# Designing a nanobody against a putative quinol monooxygenase

The target is a putative quinol monooxygenase from Litorimonas, possibly a single domain of the protein. The site spans a helical surface and neighbouring strands, with both charged and hydrophobic side chains. The binder is a 119-residue nanobody with three binding loops, CDR1 to CDR3.

Target sequence: MFMIIGQMTMAKEAMGSYAEDVQSLINDVVKEDGCEYYSLTVQDEEAGLISVTEIWSDEDALNVHLKQPWVQAFNEKYMSHLKSHSLKIYDGDYVRDF

Starting nanobody: QVQLQESGGGLVQAGGSLRLSCAASGISVRLSSVAWYRQTPGKQRERIAIIYLRGRTEYVDSVKGRFTISRDDAKNTMYLQMNSLIPEDTAVYYCNLEHIEFLFLYDFWGRGTQVTVSS

Backbone model:
């Protein structure tokens, strides 16, 4: 499974619209084939800190996701508002429920 | 600027072999998923072989055991060794490179090279 884990810092002025748009995005993303988990969470609104966790069944599922026009449009809208980011891709397997 | 240049295509008799090359500039083959596609007139482009980012290879059934995808990271080049060619392998062959940078997938294509297999 491909896992994307990390954080982004967004300009404070964009956080309101980001929070609204993210809810709409998540509703559509969780319906995609190969989406195992998808979370974009405001961790600290004042700092503009967003926690990112995504789990995709394989590389093809992630690549199909990133090719979706509505995903690209969302990412393009918020790219200019990003101050910093630290996201990593991991490849791993499910072991068991904790 | 990213460029992909295919070479090694041409005319070959059935049962013969060809080796296609795709030289990349402006992007790393090692840090990307690399694939070969083929297309016949009037049909959609078909992915026939891939090396995934983690190095696993995958082939469509029609080429398994006959075609081998590989890469040479030092030369920044990918290859397709095609053995036991049949007339149905006649197509334009394209190299493809997919690279994820942050939130975006970048998709690069070569210009294509014709492979013609005569009976």
């Amino acid at each position: 499974m491909f896992m994307i884990i990390g954080q982004m810092t967004m300009a404070k002025e964009a956080m309101g619209s980001y929070a609204e748009d993210v809810q709409s995005l998540i509703n559509d993303v969780v319906k995609e084939d190969g989406c195992e988990y998808y979370s974009l969470t405001v961790q600290d609104e004042e700092a503009g800190l967003i926690s990112v966790t995504e789990i995709w069944s394989d590389e093809d599922a992630l690549n199909v996701h990133l090719k979706q026009p509505w995903v690209q449009a969302f990412n393009e809208k918020y790219m200019s508002h990003l101050k910093s980011h630290s996201l990593k891709i991991y490849d791993g397997d499910y072991v068991r429920d904790f | 600027q990213v460029q992909l240049q295919e070479s090694g295509g041409g005319l070959v008799q059935a049962g013969g072999s060809l080796r296609l090359s795709c030289a990349a500039s402006g992007i790393s083959v090692r840090l990307s998923s690399v694939a070969w596609y083929r297309q016949t007139p009037g049909k959609q482009r078909e992915r026939i072989a891939i090396i995934y980012l983690r190095g696993r290879t995958e082939y469509v059934d029609s080429v398994k055991g006959r075609f081998t995808i590989s890469r040479d990271d030092a030369k920044n080049t990918m290859y397709l060794q095609m053995n036991s060619l049949i007339p149905e392998d006649t197509a334009v062959y394209y190299c493809n490179l997919e690279h994820i940078e942050f939130l975006f997938l970048y998709d690069f294509w070569g210009r294509g090279t014709q492979v013609t297999v005569s009976s």

All structures and outcomes here are computed by a model rather than measured. Numbering is sequential along each chain, not an antibody scheme, and residues belong to the binder unless marked as the target's. Each design is compared with the baseline, the best design so far.

## CDR2 and the acidic surface

Problem: Y52 in CDR2 lies against target E59 and D60, hydrogen-bonding to the latter, while L103 in CDR3 touches target N75. What do Y52E and L103W do?

Solution: The pair is predicted to be harmful. W103 reaches target M8, Y78 and M79, but E52 sits beside both target acids, and repulsion probably outweighs the added packing.

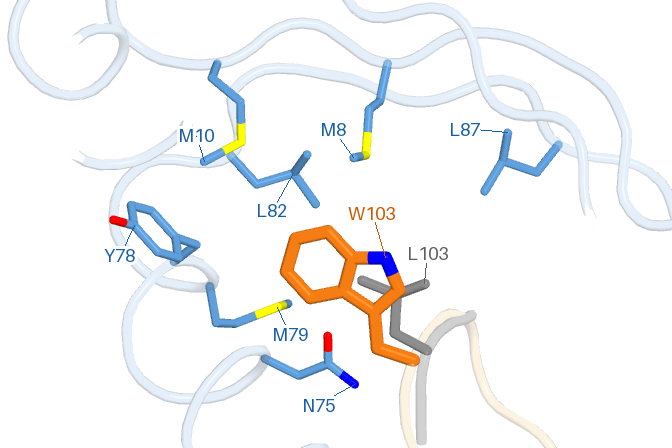
L103W near target N75, Y78 and M79, with the old side chain gray, the new one orange and target residues blue. Dashes in these pictures mark polar contacts in a single prediction; the text goes by what most predictions agree on, which may be fewer bonds.

Problem: R54 in CDR2 touches target F2 and forms a salt bridge with target D91. F102 in CDR3 rests on target M8, M79, L82, H85 and L87. How do R54N and F102N fare?

Solution: They are predicted to be harmless, and the baseline stays. N54 hydrogen-bonds to target D91 and N102 to target H85, perhaps compensating for the lost bridge and packing.

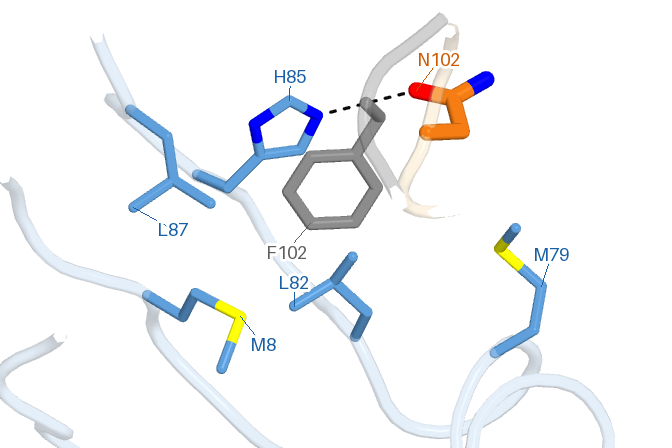
F102N beside target M79, H85 and L87.

Problem: S33 in CDR1 hydrogen-bonds to target E59, and R54 pairs with target D91. What follows from S33D and R54E?

Solution: This design is far less likely to bind, by the model, which cannot place it confidently. Each mutation puts an acid where a target acid would face it, making repulsion a likely cause.

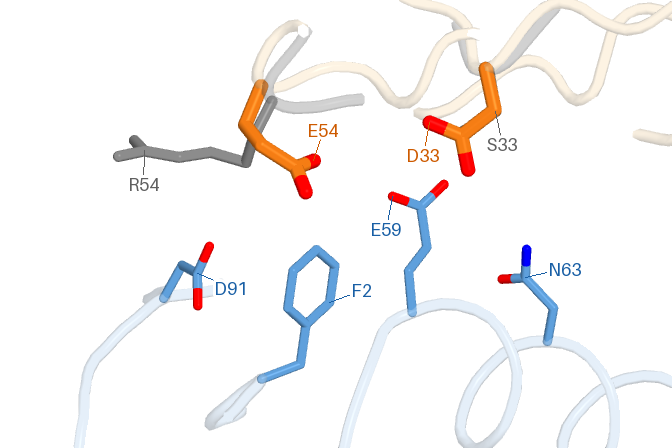
S33D and R54E laid onto the baseline's pose, near target E59 and D91.

Problem: Y52 touches target E59 and D60, and L105 in CDR3 lies on target N63, L66 and K67. What about Y52R with L105I?

Solution: The design is predicted to strengthen binding and becomes the baseline. R52 forms a salt bridge with target D60, I105 keeps the leucine's partners, and D107 gains a bridge to target K67. Better charge pairing may help, though neither mutation is tested alone.

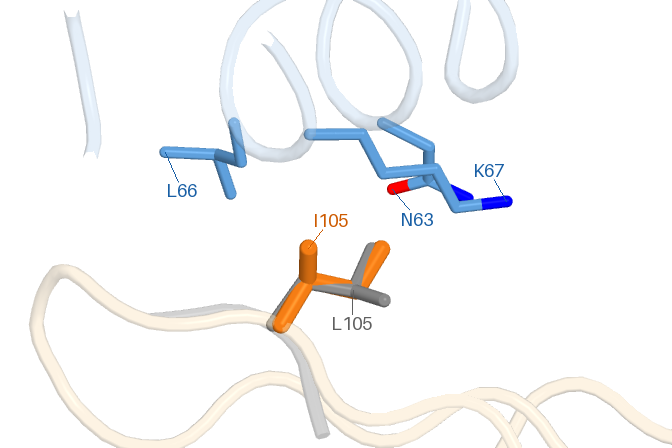
L105I against target N63, L66 and K67.

Problem: R52 and R54 now pair with target D60 and D91, respectively. What happens with R52Y and R54N?

Solution: Predicted affinity is about unchanged, and the baseline stands. Hydrogen bonds replace both salt bridges, and N54 also touches target F2. Neutral polar groups can apparently serve here, which hints that I105 contributed to the earlier gain.

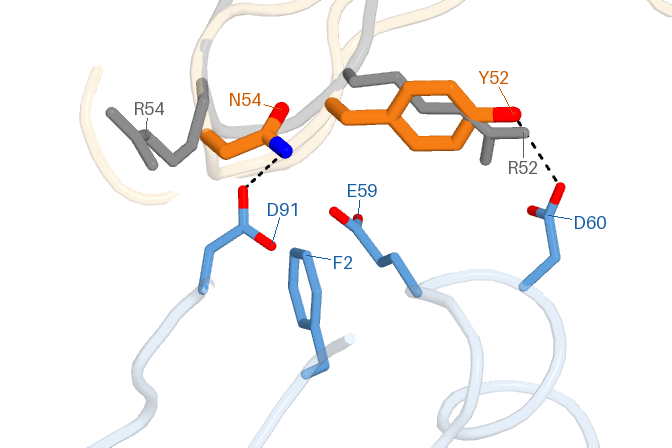
R52Y and R54N near target E59, D60 and D91.

## CDR3 and the hydrophobic patch

Problem: S33 bonds to target E59, while F102 covers target M79, L82, H85 and L87. How do S33A and F102N compare with the baseline?

Solution: They come out behind in the prediction. A33 only grazes target E59, and N102 has little contact with target M79 or H85. Since F102N was tolerated in another pairing, the missing hydrogen bond at position 33 may matter.

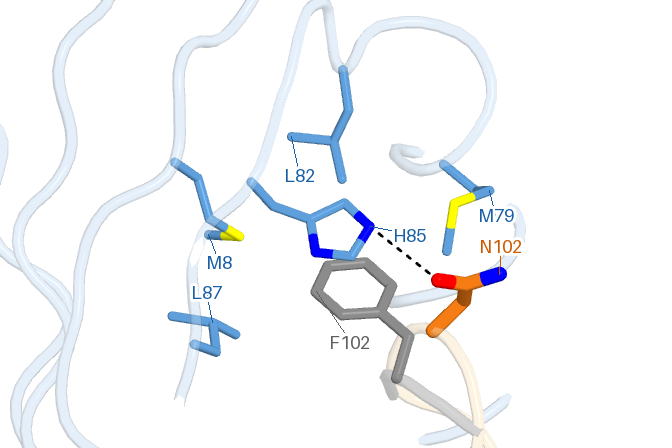
F102N near target M79, L82 and H85.

Problem: E98 in CDR3 hydrogen-bonds to target N63 and pairs with target K67, and F102 covers the hydrophobic patch. What do E98L and F102L bring?

Solution: The pair is predicted to be harmless, without displacing the baseline. L98 rests on target N63, L102 keeps most of the ring's partners, and L103 picks up target L87. Nonpolar packing may offset the lost polar bonds.

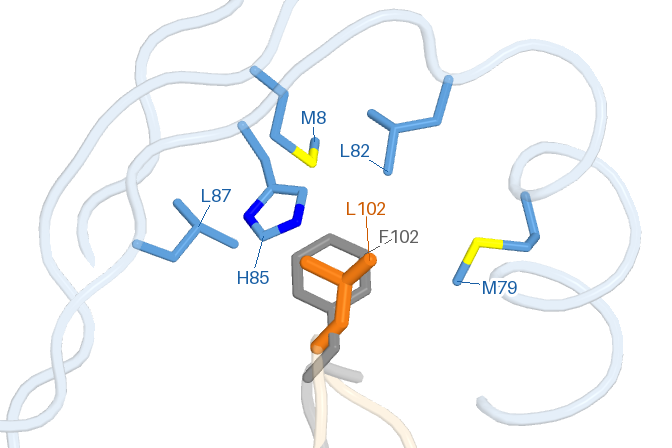
F102L among target M79, L82, H85 and L87.

Problem: R54 pairs with target D91, and D107 in CDR3 with target K67. What is the effect of R54M and D107Y?

Solution: They are expected to reduce affinity sharply. M54 touches target F2 and D91, and Y107 leans on target K67, but both salt bridges vanish. Position 54 has tolerated losing its charge, so suspicion falls more on D107Y.

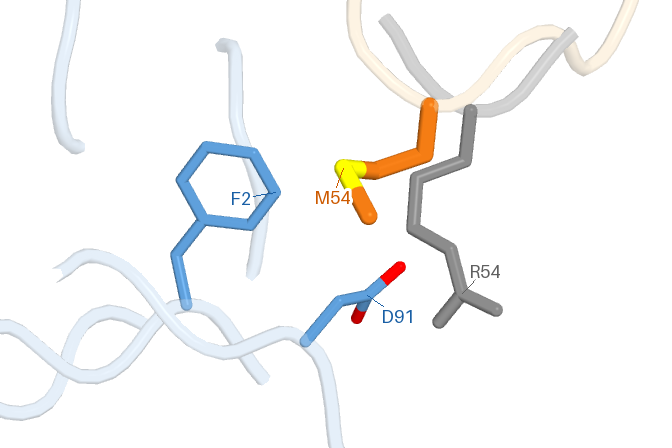
R54M beside target F2 and D91.

Problem: R52 pairs with target D60, and F104 in CDR3 lies on target N75 and E76. Where do R52N and F104Y lead?

Solution: The design is predicted to weaken binding. N52 just brushes target E59, perhaps too short to reach target D60 as arginine and tyrosine do. Y104 shifts to target M79, giving up the phenylalanine's contacts.

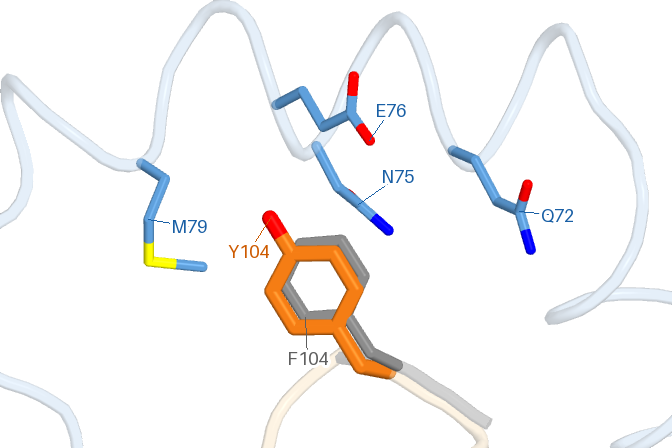
F104Y near target N75, E76 and M79.

Problem: L53 in CDR2 touches target F2 and bonds to target E59 through its backbone, while F104 meets target N75 and E76. What about L53K and F104H?

Solution: This design falls far behind in the prediction. K53 finds no lasting partner, H104 hardly reaches target M79, and S33 loses its hydrogen bond. Although R52 gains a bridge to target E59, the more polar replacements seem to seat both loops poorly.

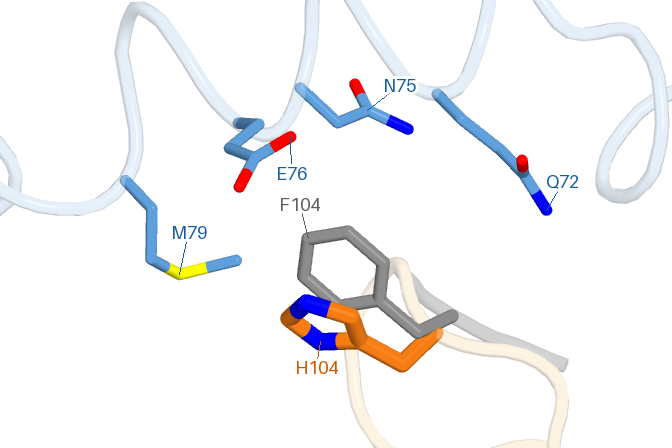
F104H near target N75, E76 and M79.

Problem: F102 covers the hydrophobic patch, and I105 touches target N63, L66 and K67. How do F102P and I105L fare?

Solution: The design is less likely to bind, by the model. L105 has the same partners, while P102 retains only target H85 and L87. Proline may cover too little or constrain the loop, and undoing L105I may also cost something.

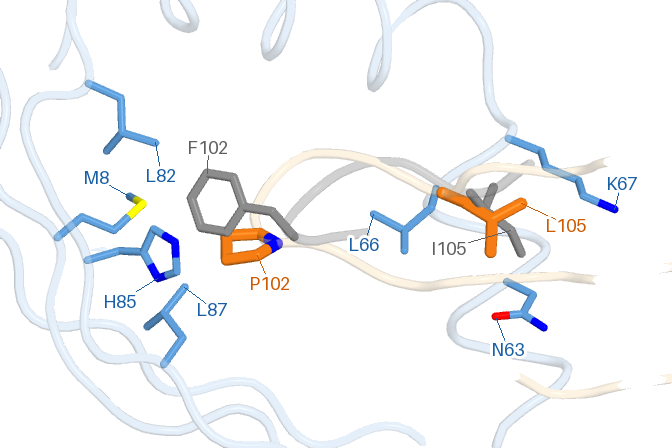
F102P and I105L near target L66, K67, H85 and L87.

Problem: I100 in CDR3 touches target L66, and F102 spans target M79, L82, H85 and L87. What do I100V and F102I do?

Solution: They are predicted to be very harmful. V100 still meets target L66, and I102 touches the same residues as the tolerated leucine did, so the contacts do not explain the drop.

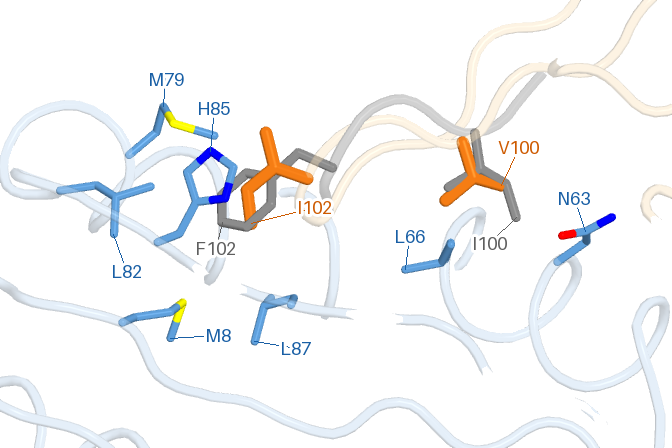
I100V and F102I near target L66, M79, L82 and H85.

Problem: S33 bonds to target E59, and F102 sits on the hydrophobic patch. What results from S33K with F102Y?

Solution: The pair is expected to reduce affinity greatly. Yet K33 forms a salt bridge with target D60, and Y102 adds target M8 to its contacts. The cause is unclear, though crowding or poorly satisfied polar groups could contribute.

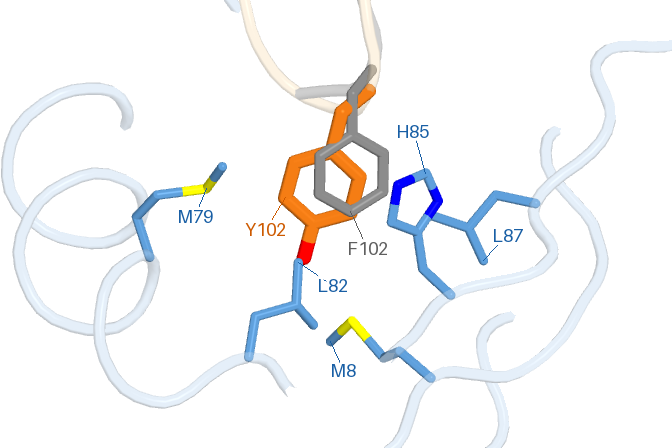
F102Y among target M8, M79, L82, H85 and L87.

## Around target E59 and D60

Problem: S33 hydrogen-bonds to target E59, and R54 pairs with target D91. How do S33N and R54N perform?

Solution: They are expected to enhance affinity, and both enter the baseline. N33 keeps the hydrogen bond, N54 has no consistent target contact, and R52 now bridges target E59 as well as D60. That tighter charge pairing may account for the gain.

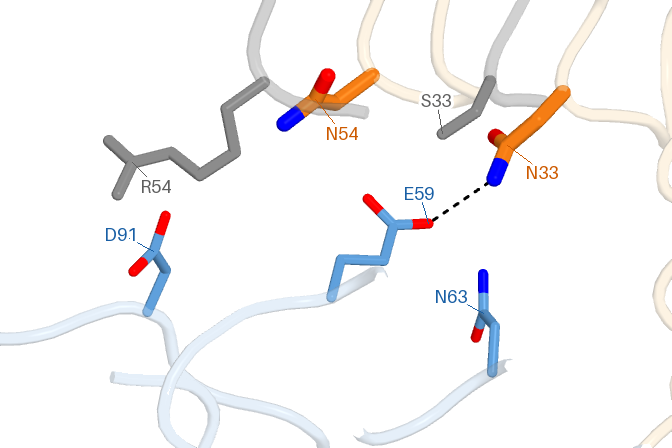
S33N and R54N with target E59, N63 and D91.

Problem: R52 engages both target E59 and D60, and F102 covers the hydrophobic patch. What happens with R52Y and F102G?

Solution: The design is predicted to weaken binding severely, and no reliable arrangement of the complex emerges. Tyrosine lacks the charge and glycine has no side chain, so two anchors are probably loosened at once.

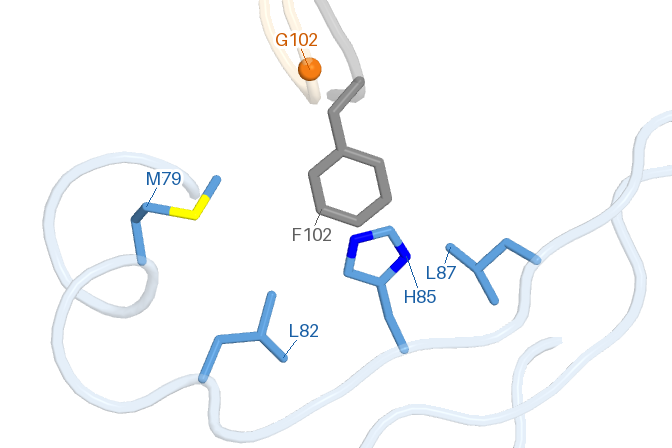
F102G laid onto the baseline's pose, near target M79, L82, H85 and L87.

Problem: R52 pairs with target E59 and D60, and D107 with target K67. What about R52Y with D107Q?

Solution: This design is much less likely to bind, by the model, and its placement is uncertain. R52Y was tolerated earlier with R54N, so the cost may lie in neutralizing D107, or in a greater reliance on R52 in this baseline.

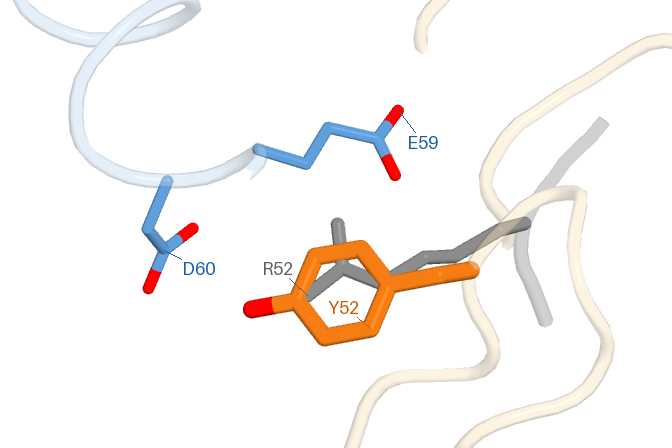
R52Y near target E59 and D60.

## CDR3 along the target helices

Problem: F102 covers the hydrophobic patch, and F104 now spans target Q72, N75, E76 and M79. What do F102Y and F104V bring?

Solution: They come out far behind in the prediction. Y102 keeps only target M79 and H85, and V104 only target M79. The loop probably loses too much packing.

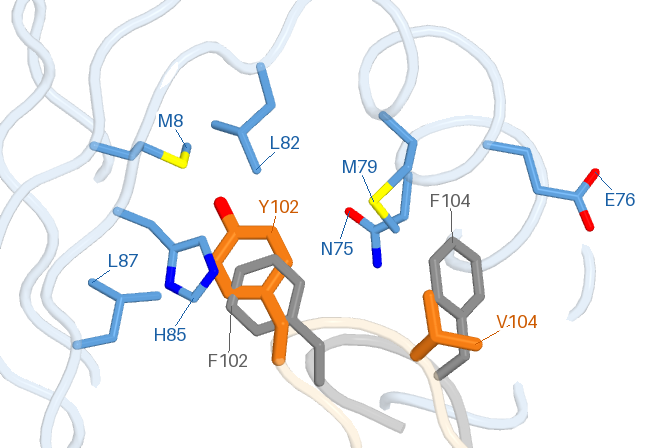
F102Y and F104V near target N75, E76, M79 and H85.

Problem: F102 rests on target M79, L82, H85 and L87, while Y106 in CDR3 grazes target Q72. How do F102G and Y106V fare?

Solution: The pair is predicted to be highly harmful, and the model settles on no clear binding position. Glycine likely leaves the patch uncovered and the loop more flexible, though Y106 might also support the loop's shape.

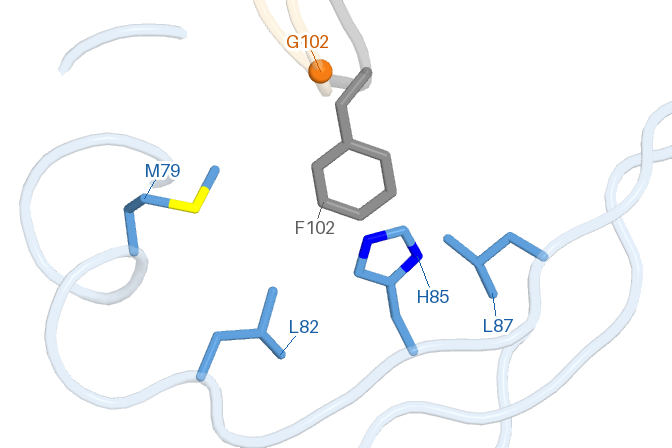
F102G laid onto the baseline's pose, beside target M79, L82, H85 and L87.

Problem: E98 bonds to target N63 and K67, and L103 touches target N75 and bonds to it through the backbone. What follows from E98Q and L103T?

Solution: They are predicted to weaken binding considerably. Q98 and T103 still hydrogen-bond to target N63 and N75, but E98's salt bridge and I105's backbone bond to target Q72 disappear. Because E98L was tolerated, the lost charge alone is a doubtful explanation, and L103T may disturb the loop.

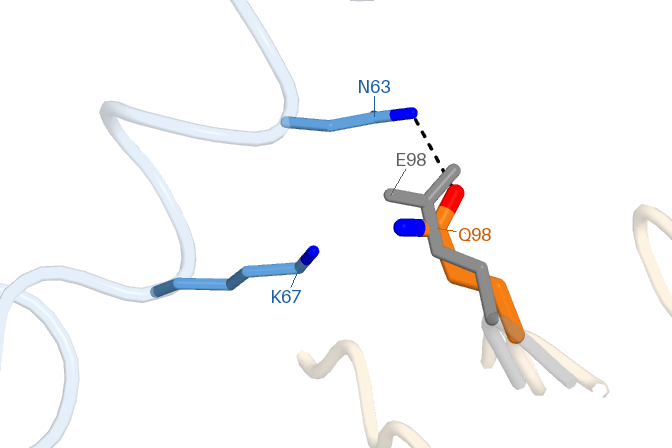
E98Q beside target N63 and K67.

## What this target wants

The best design carries S33N, Y52R, R54N and L105I. It comes out far ahead of the starting nanobody in the prediction, with a confidently modelled interface.

Final nanobody: QVQLQESGGGLVQAGGSLRLSCAASGISVRLSNVAWYRQTPGKQRERIAIIRLNGRTEYVDSVKGRFTISRDDAKNTMYLQMNSLIPEDTAVYYCNLEHIEFLFIYDFWGRGTQVTVSS

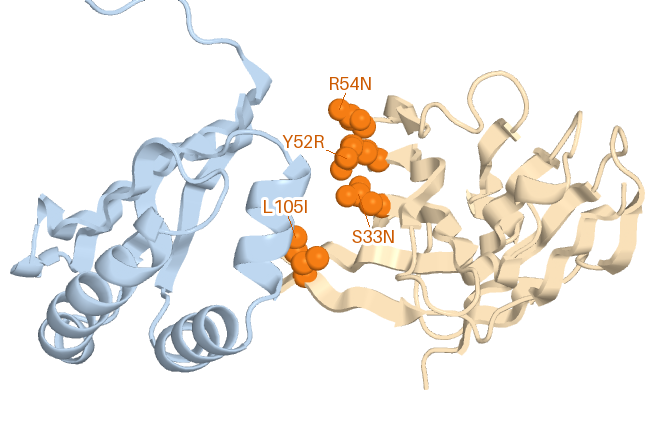
The final complex, with the target pale blue, the binder pale orange and side chains that differ from the start as orange spheres.

At the acidic surface, the predictions favor a compact, neutral hydrogen-bond donor at position 33 and arginine at 52, facing target E59 and D60. Framework R47 also pairs with target D60. Position 54 can be asparagine, with R56 bridging target D91 in the final design.

In CDR3, they favor hydrophobic side chains: F102 on target M79, L82, H85 and L87, L103 and F104 around target N75, and I105 against target L66. Leucine at 102 is tolerated in one pairing. Target K67 is met by two acids, of which D107 appears harder to replace than E98.

Since every design changes two residues, individual effects remain inferences. The predictions argue against acids at 33, 52 or 54, lysine at 33 or 53, glycine, proline, isoleucine or tyrosine at 102, and giving up F104 or D107.